# Minibinder design against ribosomal protein uL30

Target, large ribosomal subunit protein uL30 from Nitrososphaerota: MMMIIMAYLVVRIKGTVNIPTWARTTLDNLNLDRRFRATLVPESDESLGMLRKVKEVVAWTKADAATVKELLEKRGRKAGYKPITKADLPKEYKSIDELAAAIADNKIAMSKVEGIKPWFALSPPKGGFKRKTKQQYSQAGVLGDDEELAEIVKRML

Starting design, a 66-residue helical minibinder: GEYKKIFDAFLDIVDELIDKAEGENYDKYAELYVAAEEVLENGSEDEMEEKLEKFEERLIYLIENQ

In silico complex, binder last:
């Protein structure tokens, strides 16, 4: 049986106010220094450890290639904060589809893709989060390991 | 720059209002947040200086009419 390894989609849910100083360092390391930012981090013990340290601030889930593709197409940015195009991709990727699949499959980290910002600035979700933003997913909230996060992200594009 | 710090503080204020807002007011604060962040990420210090008063007036209007 093959183990399926997918990147984590991470979204910063909680704003700047009332964030402990120790959490700010972890959020900066995740490229989530402002509310409603998202990124993709490879699945690893280190990544999961970082997410657990800030579980009261972020939501995360395993990302599939379709979600990564939408993020890159709609919110991917390069220097000057301009939308990325096919020409902006590293040479080994012929399309945004190929890059998205590689990121989702942990073949390349989002932070290692040259020429592309390692984070996405999303809008607050249209209509609100619809679940409590101060509670974990296991408590009917948004925070932490949230298997419905991708649907929230679709309302933030 | 000086105006970048001012816009950062402005976004923090709007951020808190988004958390307190309900219904139609949520969407209005969200729109203000997106517009201000666009200027912060794309704008020069001169553009931020030029637009700051309008953003502040909009915020005051929303607060006074919620």
């Amino acid at each position: 049986m093959m183990m399926i390894i997918m990147a984590y989609l991470v979204v910063r849910i909680k704003g700047t106010v009332n964030i402990p100083t120790w959490a700010r360092t972890t959020l900066d390391n995740l490229n989530l220094d402002r509310r409603f930012r998202a990124t993709l981090v490879p699945e690893s013990d280190e990544s999961l450890g970082m997410l657990r340290k800030v579980k009261e601030v972020v939501a995360w889930t395993k990302a599939d290639a379709a979600t990564v593709k939408e993020l890159l197409e709609k919110r991917g940015r390069k220097a000057g904060y301009k939308p990325i195009t096919k020409a902006d991709l590293p040479k080994e990727y012929k399309s945004i589809d190929e890059l998205a699949a590689a990121i989702a499959d942990n073949k390349i980290a989002m932070s290692k893709v040259e020429g592309i910002k390692p984070w996405f600035a999303l809008s607050p979700p249209k209509g609100g989060f619809k679940r409590k933003t101060k509670q974990q997913y296991s408590q009917a909230g948004v925070l932490g390991d949230d298997e419905e996060l991708a649907e929230i992200v679709k309302r933030m594009l | 720059g000086e105006y970048k710090k001012i816009f950062d503080a402005f976004l923090d204020i709007v951020d808190e209002l988004i958390d307190k807002a309900e219904g139609e007011n949520y969407d209005k604060y969200a729109e203000l947040y997106v517009a201000a962040e666009e200027v912060l990420e794309n704008g020069s210090e001169d553009e931020m200086e030029e637009k700051l008063e309008k953003f502040e007036e909009r915020l005051i209007y929303l607060i006074e009419n919620q």

The site combines a basic stretch of the target, Arg34, Arg35 and Arg37, with nonpolar surface around Phe36 and Pro124. Binder helix 1 pairs Asp8 with Arg34, and Asp15 and Asp19 with Arg35. Helix 2 runs from the target's Pro124 loop past Arg37 to Tyr81.

All structures and binding effects here are computed, not measured. Each variant mutates the baseline, the best binder so far.

## From the Pro124 loop to Tyr81

If Asp12 to Asn, Asp19 to Leu and Ala30 to Tyr go ahead together, the baseline is predicted to remain by far the better binder. The variant cannot be placed reliably on the target. In the baseline, Asp12 hydrogen-bonds to target Thr16, Asp19 pairs with Arg35 and Ala30 sits against Pro124. Lost charge and added bulk are both plausible causes.

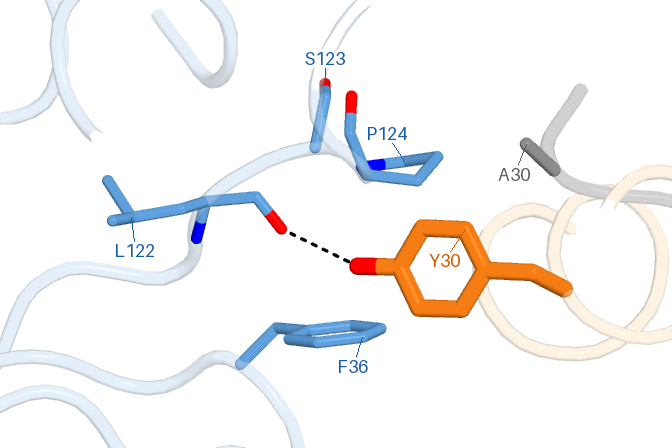
Ala30 to Tyr beside target Phe36, Leu122, Ser123 and Pro124, with the old side chain gray, the new one orange and target residues blue. Throughout, dashed lines are the polar contacts of just the one model drawn; some don't hold up in repeat predictions, and the text doesn't count them.

Combining Ala30 to Tyr, Tyr33 to Gln and Val34 to Leu appears highly detrimental to predicted binding. Again no dependable binding mode emerges. The mutations remodel the face of helix 2 that meets target Pro124, Phe36 and Ser123, and remove the tyrosine that hydrogen-bonds to the Arg35 backbone. Both variants contain Tyr30, but neither isolates it.

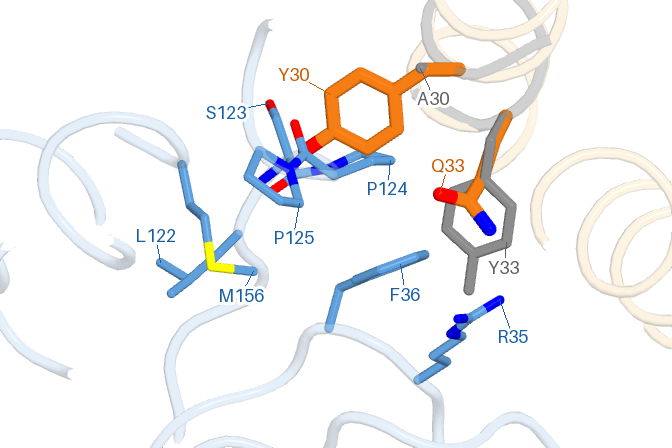
Ala30 to Tyr and Tyr33 to Gln, overlaid on the earlier pose near target Arg35, Phe36, Ser123 and Pro124.

All told, the Asn42 to Met variant is predicted to bind much more strongly, and it becomes the baseline. Asn42 lies against target Tyr81, whereas Met42 only grazes Gly80 and Tyr81, so local contact hardly explains the gain. The whole binder shifts, which may matter more. Its Asp15 reaches target Gly15, Ile18 meets Arg35, and Asp19 gains a backbone hydrogen bond with Lys134. In exchange, binder Leu11 leaves Arg34, Asp12 loses its bond to Thr16, and Asp15 lies less closely against Arg35.

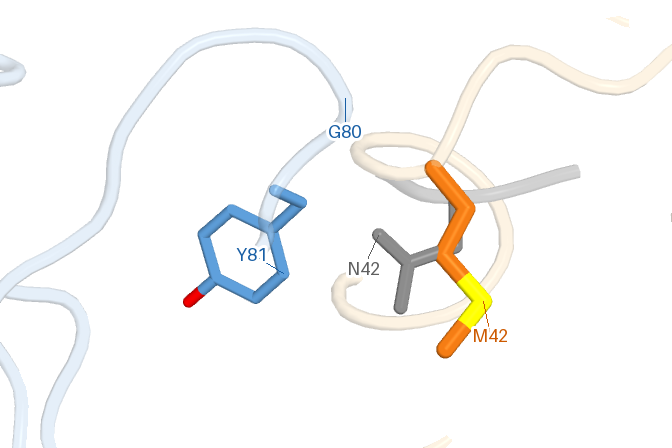
Asn42 to Met beside target Gly80 and Tyr81.

## Around Arg34 and Pro124

The mutant carrying Lys28 to Ala, Glu37 to Asp and Gly43 to Val is expected to bind less avidly than the baseline. Binder Glu37 forms a salt bridge with target Arg37 and leans on Arg34, while Asp37 pairs with both. That looks favorable, so the contacts do not explain the decline. Positions 28 and 43 make no lasting target contact, though valine may strain a loop that suits glycine.

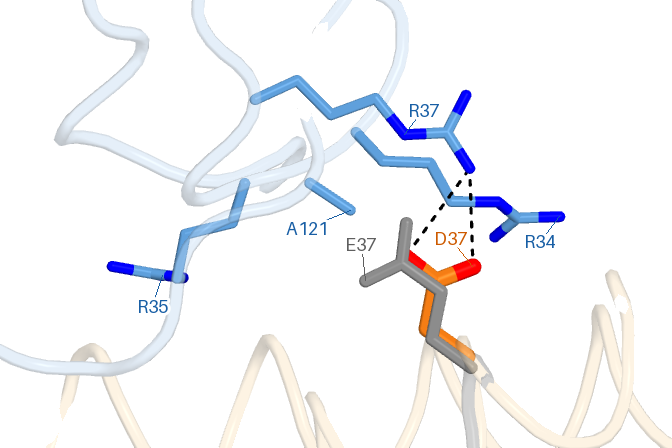
Glu37 to Asp among target Arg34, Arg35, Arg37 and Ala121.

Ala30 to Arg probably leaves predicted binding about as tight as before. The alanine rests on target Phe36 and Pro124. The arginine keeps Pro124, reaches Lys126 and hydrogen-bonds to Ser123, but the binder shifts and helix 1 loses contacts with target Gly15, Thr16 and Val17. Gains and losses seem to cancel, and Ala30 stays.

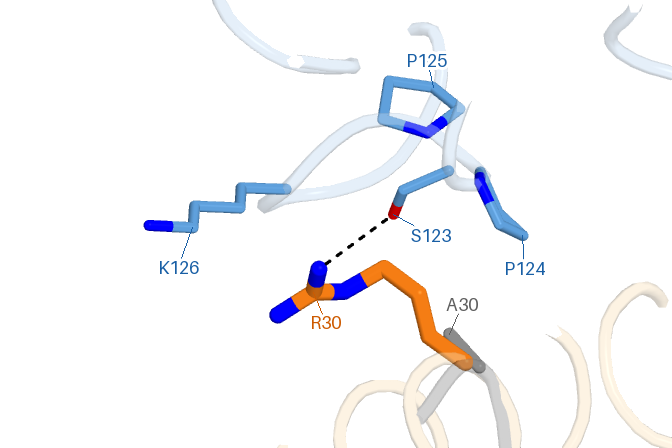
Ala30 to Arg near target Ser123, Pro124, Pro125 and Lys126, with the old binder overlaid on the new pose.

With Val14 to Ile, Glu16 to Ala and Lys51 to Tyr, the baseline is roughly matched in predicted binding and is kept. Positions 14 and 51 have no persistent contact with the target. Shortening Glu16 reduces its contact with target Val17 to a light touch, suggesting that this contact is dispensable.

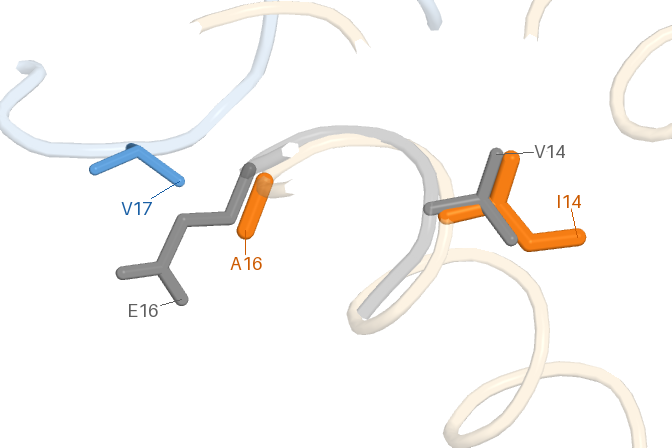
Glu16 to Ala and Val14 to Ile, with target Val17.

Ala30 to Val appears to harm predicted binding severely. Valine touches the same target residues, Phe36 and Pro124, but binder Tyr26 loses Phe129. Size alone is an unlikely cause, since arginine is tolerated. Valine branches right beside the backbone, which suits a helix poorly and may crowd a spot that a flexible chain can bend away from.

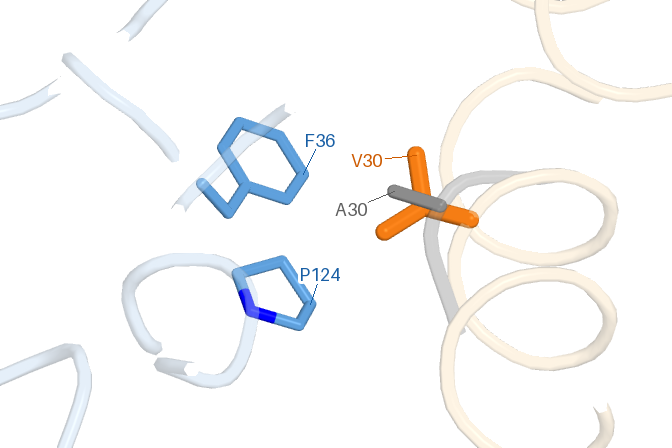
Ala30 to Val beside target Phe36 and Pro124.

Overall, the Leu40 to Tyr variant is modelled as binding much like the baseline, and is not adopted. Leucine just brushes target Arg34, while tyrosine hydrogen-bonds to it. A bond to an exposed arginine may add little because it competes with water.

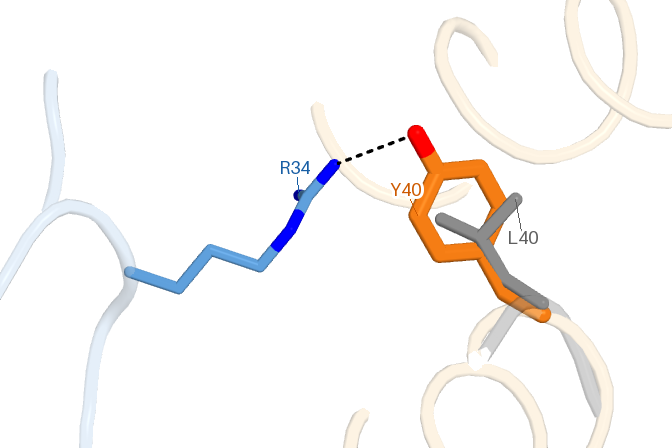
Leu40 to Tyr beside target Arg34.

## The Phe36 patch and the acidic positions

The Tyr26 to Trp, Lys28 to Gly and Ile60 to Glu mutant is expected to bind far less avidly than the baseline. Its position on the target is uncertain. Of the original residues, only Tyr26 makes steady target contact, with Phe36 and Phe129. Glycine in helix 2 and a charge replacing a hydrophobic residue in helix 3 could also weaken the binder's fold.

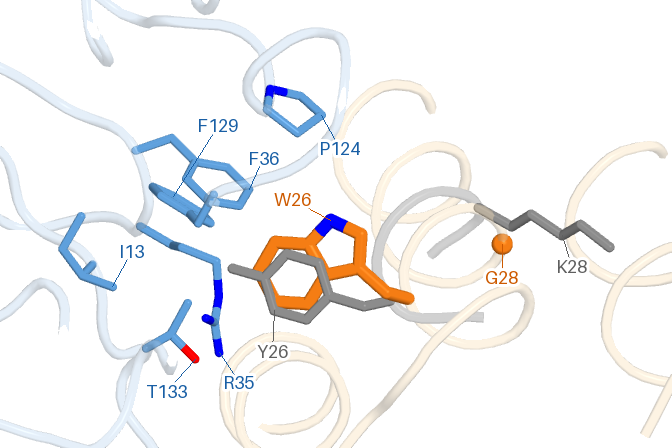
Tyr26 to Trp and Lys28 to Gly, overlaid on the earlier pose near target Arg35, Phe36, Pro124 and Phe129.

Together, Glu16 to Ala, Glu37 to Asp and Glu64 to Ala probably leave the binder holding more tightly in the model, and all three enter the baseline. Ala16 only skims target Val17, and position 64 in helix 3 stays clear of the target. Asp37 again bridges Arg34 and Arg37, where glutamate pairs only with Arg37. That is an attractive explanation, but Asp37 also appears in an earlier variant with weaker predicted binding, so the credit belongs to the combination.

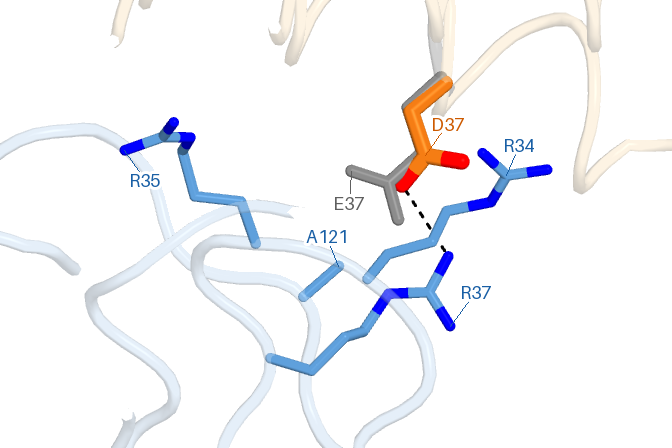
Glu37 to Asp with target Arg34, Arg35, Arg37 and Ala121.

If Asn25 to Ala is made, the baseline is predicted to be about equalled, so it stands. Neither side chain at this helix 2 position engages the target consistently.

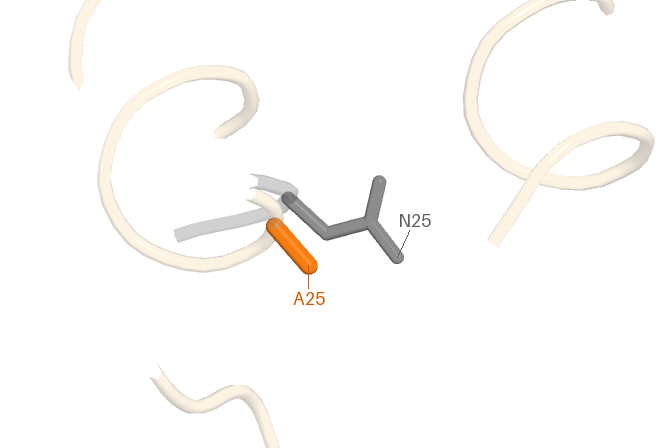
Asn25 to Ala, with no target residue close enough to show.

The set Asp8 to Tyr, Val34 to His and Asp37 to Trp appears very damaging to computed binding. Tyr8 hydrogen-bonds to target Arg34 and Trp37 lies against it, but the salt bridges from both positions are gone. His34 gains a hydrogen bond to target Ser123 while giving up valine's contact with Phe36. Binder Asp15 and Asp19 also lose backbone hydrogen bonds. Neutral rings seem a poor exchange for acids on this basic surface.

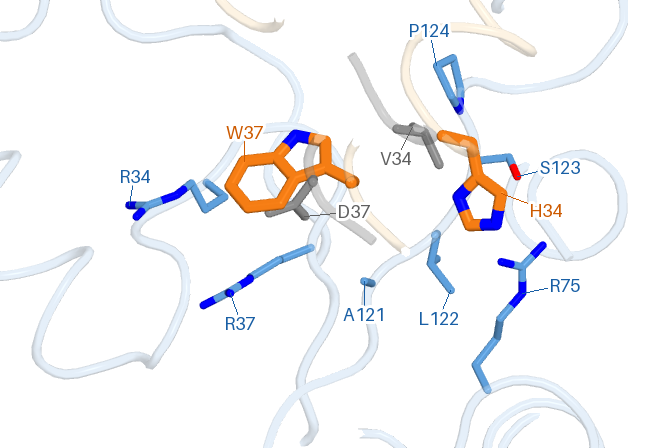
Val34 to His and Asp37 to Trp near target Arg34, Arg37, Ser123 and Pro124.

All told, the Asp15 to Leu, Asp19 to Glu and Tyr26 to Met variant is predicted to bind much more weakly. Leu15 touches target Arg35 and Phe36 but cannot reproduce aspartate's salt bridge to Arg35 or its bond to the Thr16 backbone. Glu19 keeps its charge yet loses Arg35 and Lys134, only grazing Thr133. As the binder shifts, Met26 meets Gly127 and Gly128 instead of Phe36 and Phe129. The lost pairing with Arg35 likely contributes, though it is not isolated.

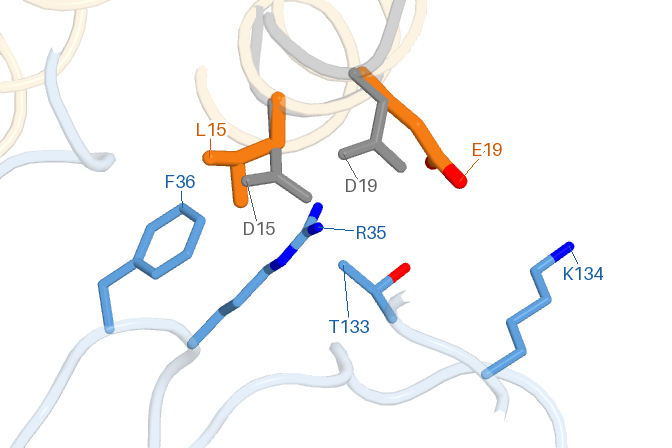
Asp15 to Leu and Asp19 to Glu near target Arg35, Phe36, Thr133 and Lys134, with the old binder overlaid on the new pose.

The Lys54 to Glu mutant should, by prediction, bind about as well as the baseline, which keeps its lysine. This helix 3 position has no lasting target contact, so extra negative charge seems of little use without a nearby partner.

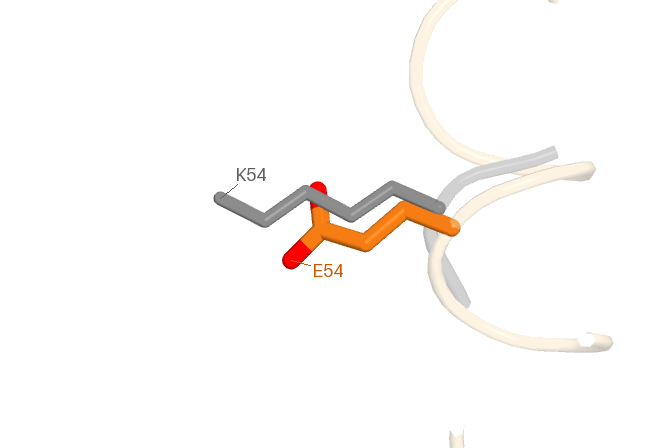
Lys54 to Glu, with no target residue within drawing range.

## Helix 2 and its neighbors

Asp37 to Trp, on its own, probably loosens modelled binding a great deal. The ring spreads across target Arg34, Arg37, Trp119 and Ala121, but the salt bridges to the arginines disappear and binder Val34 loses Phe36. Broader contact apparently cannot replace charge pairing here.

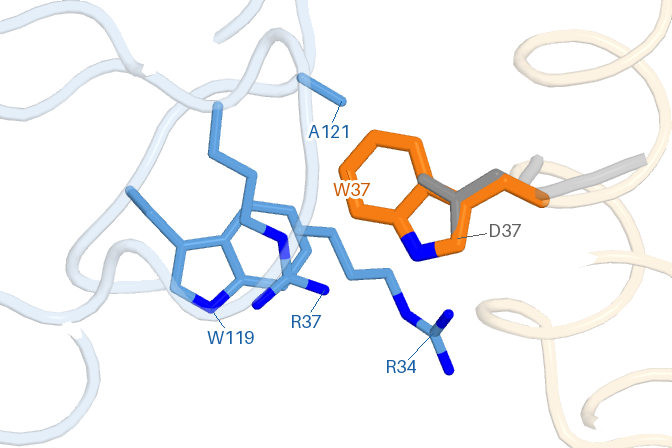
Asp37 to Trp among target Arg34, Arg37, Trp119 and Ala121.

If Met42 to Ala goes ahead, the baseline is expected to be much the better binder. Methionine's light contact with target Gly80 and Tyr81 vanishes, and the binder shifts. Its Tyr26 returns to target Pro125 and Gly127, as in the starting design, while Asp15 loses Gly15 and Thr16, and Ile18 loses Arg35. Since asparagine and alanine both fare far worse, methionine may favor a better seating of the whole binder.

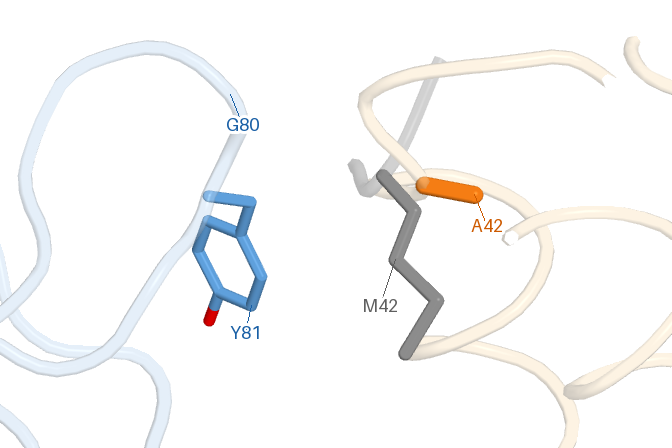
Met42 to Ala beside target Gly80 and Tyr81.

Introducing Ile18 to Pro, Tyr26 to Phe and Asp37 to Lys appears strongly detrimental to predicted binding. No reliable complex is obtained. Proline replaces a residue resting on target Arg35 and probably disrupts helix 1, while lysine puts positive charge where aspartate pairs with Arg34 and Arg37. Either could mask any effect of removing the hydroxyl from position 26, beside target Phe36 and Phe129.

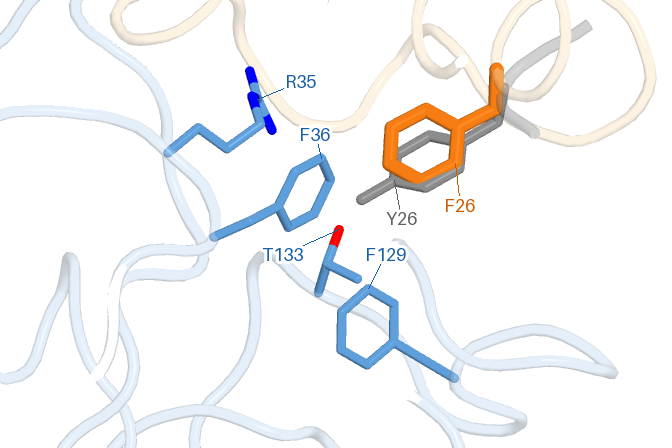
Tyr26 to Phe, overlaid on the earlier pose near target Arg35, Phe36, Phe129 and Thr133.

On balance, the Tyr26 to Trp, Val34 to Thr and Leu40 to Tyr variant is predicted to bind more weakly. Trp26 keeps target Phe36 and Phe129 and adds Pro124, but the more polar Thr34 trades Phe36 and Ser123 for Pro124. Tyr40 only brushes Arg34, as leucine does, and binder Asp19 loses its bond with Lys134. Tyr40 alone is neutral on an earlier baseline, which points tentatively to positions 26 and 34.

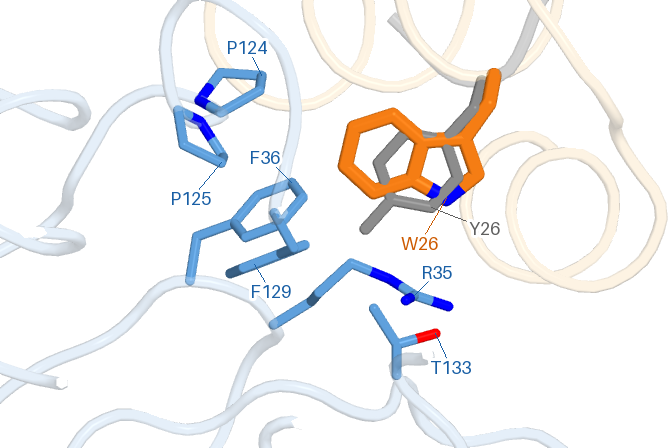
Tyr26 to Trp near target Arg35, Phe36, Pro124, Pro125, Phe129 and Thr133.

## The interface as a whole

The best design carries Glu16 to Ala, Glu37 to Asp, Asn42 to Met and Glu64 to Ala. It is predicted to bind far better than the starting design, through a confidently modelled interface.

Final sequence: GEYKKIFDAFLDIVDALIDKAEGENYDKYAELYVAADEVLEMGSEDEMEEKLEKFEERLIYLIANQ

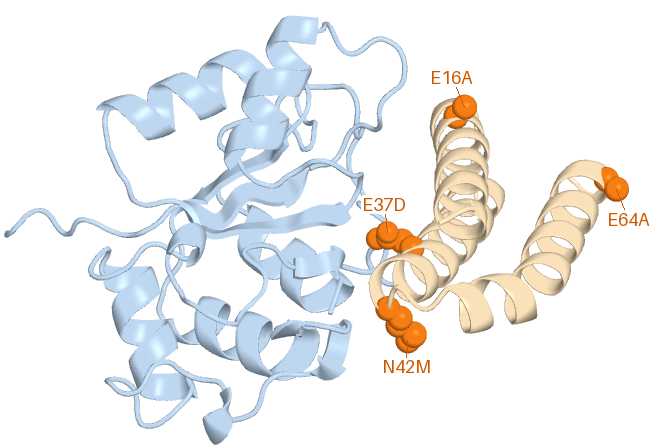
The final complex, with the target pale blue, the binder pale orange and side chains that differ from the start as orange spheres.

The predictions favor acids placed directly against the target's arginines: binder Asp8 at Arg34, Asp15 and Asp19 at Arg35, Asp37 between Arg34 and Arg37, and Glu41 at Arg37. Position 37 has the clearest evidence, while the helix 1 acids are changed only in combinations and Glu41 is untested.

On the target's nonpolar patch, they favor keeping Tyr26 against Phe36 and Phe129, Ala30 against Phe36 and Pro124, and Val34 against Phe36 and Ser123, with Ile18 and Tyr33 alongside Arg35. At position 42, near target Tyr81, they prefer methionine to shorter side chains despite its light contact.

They disfavor valine at position 30, tryptophan at 37 and, less certainly, other replacements of the interface acids or the introduction of proline or glycine into the helices.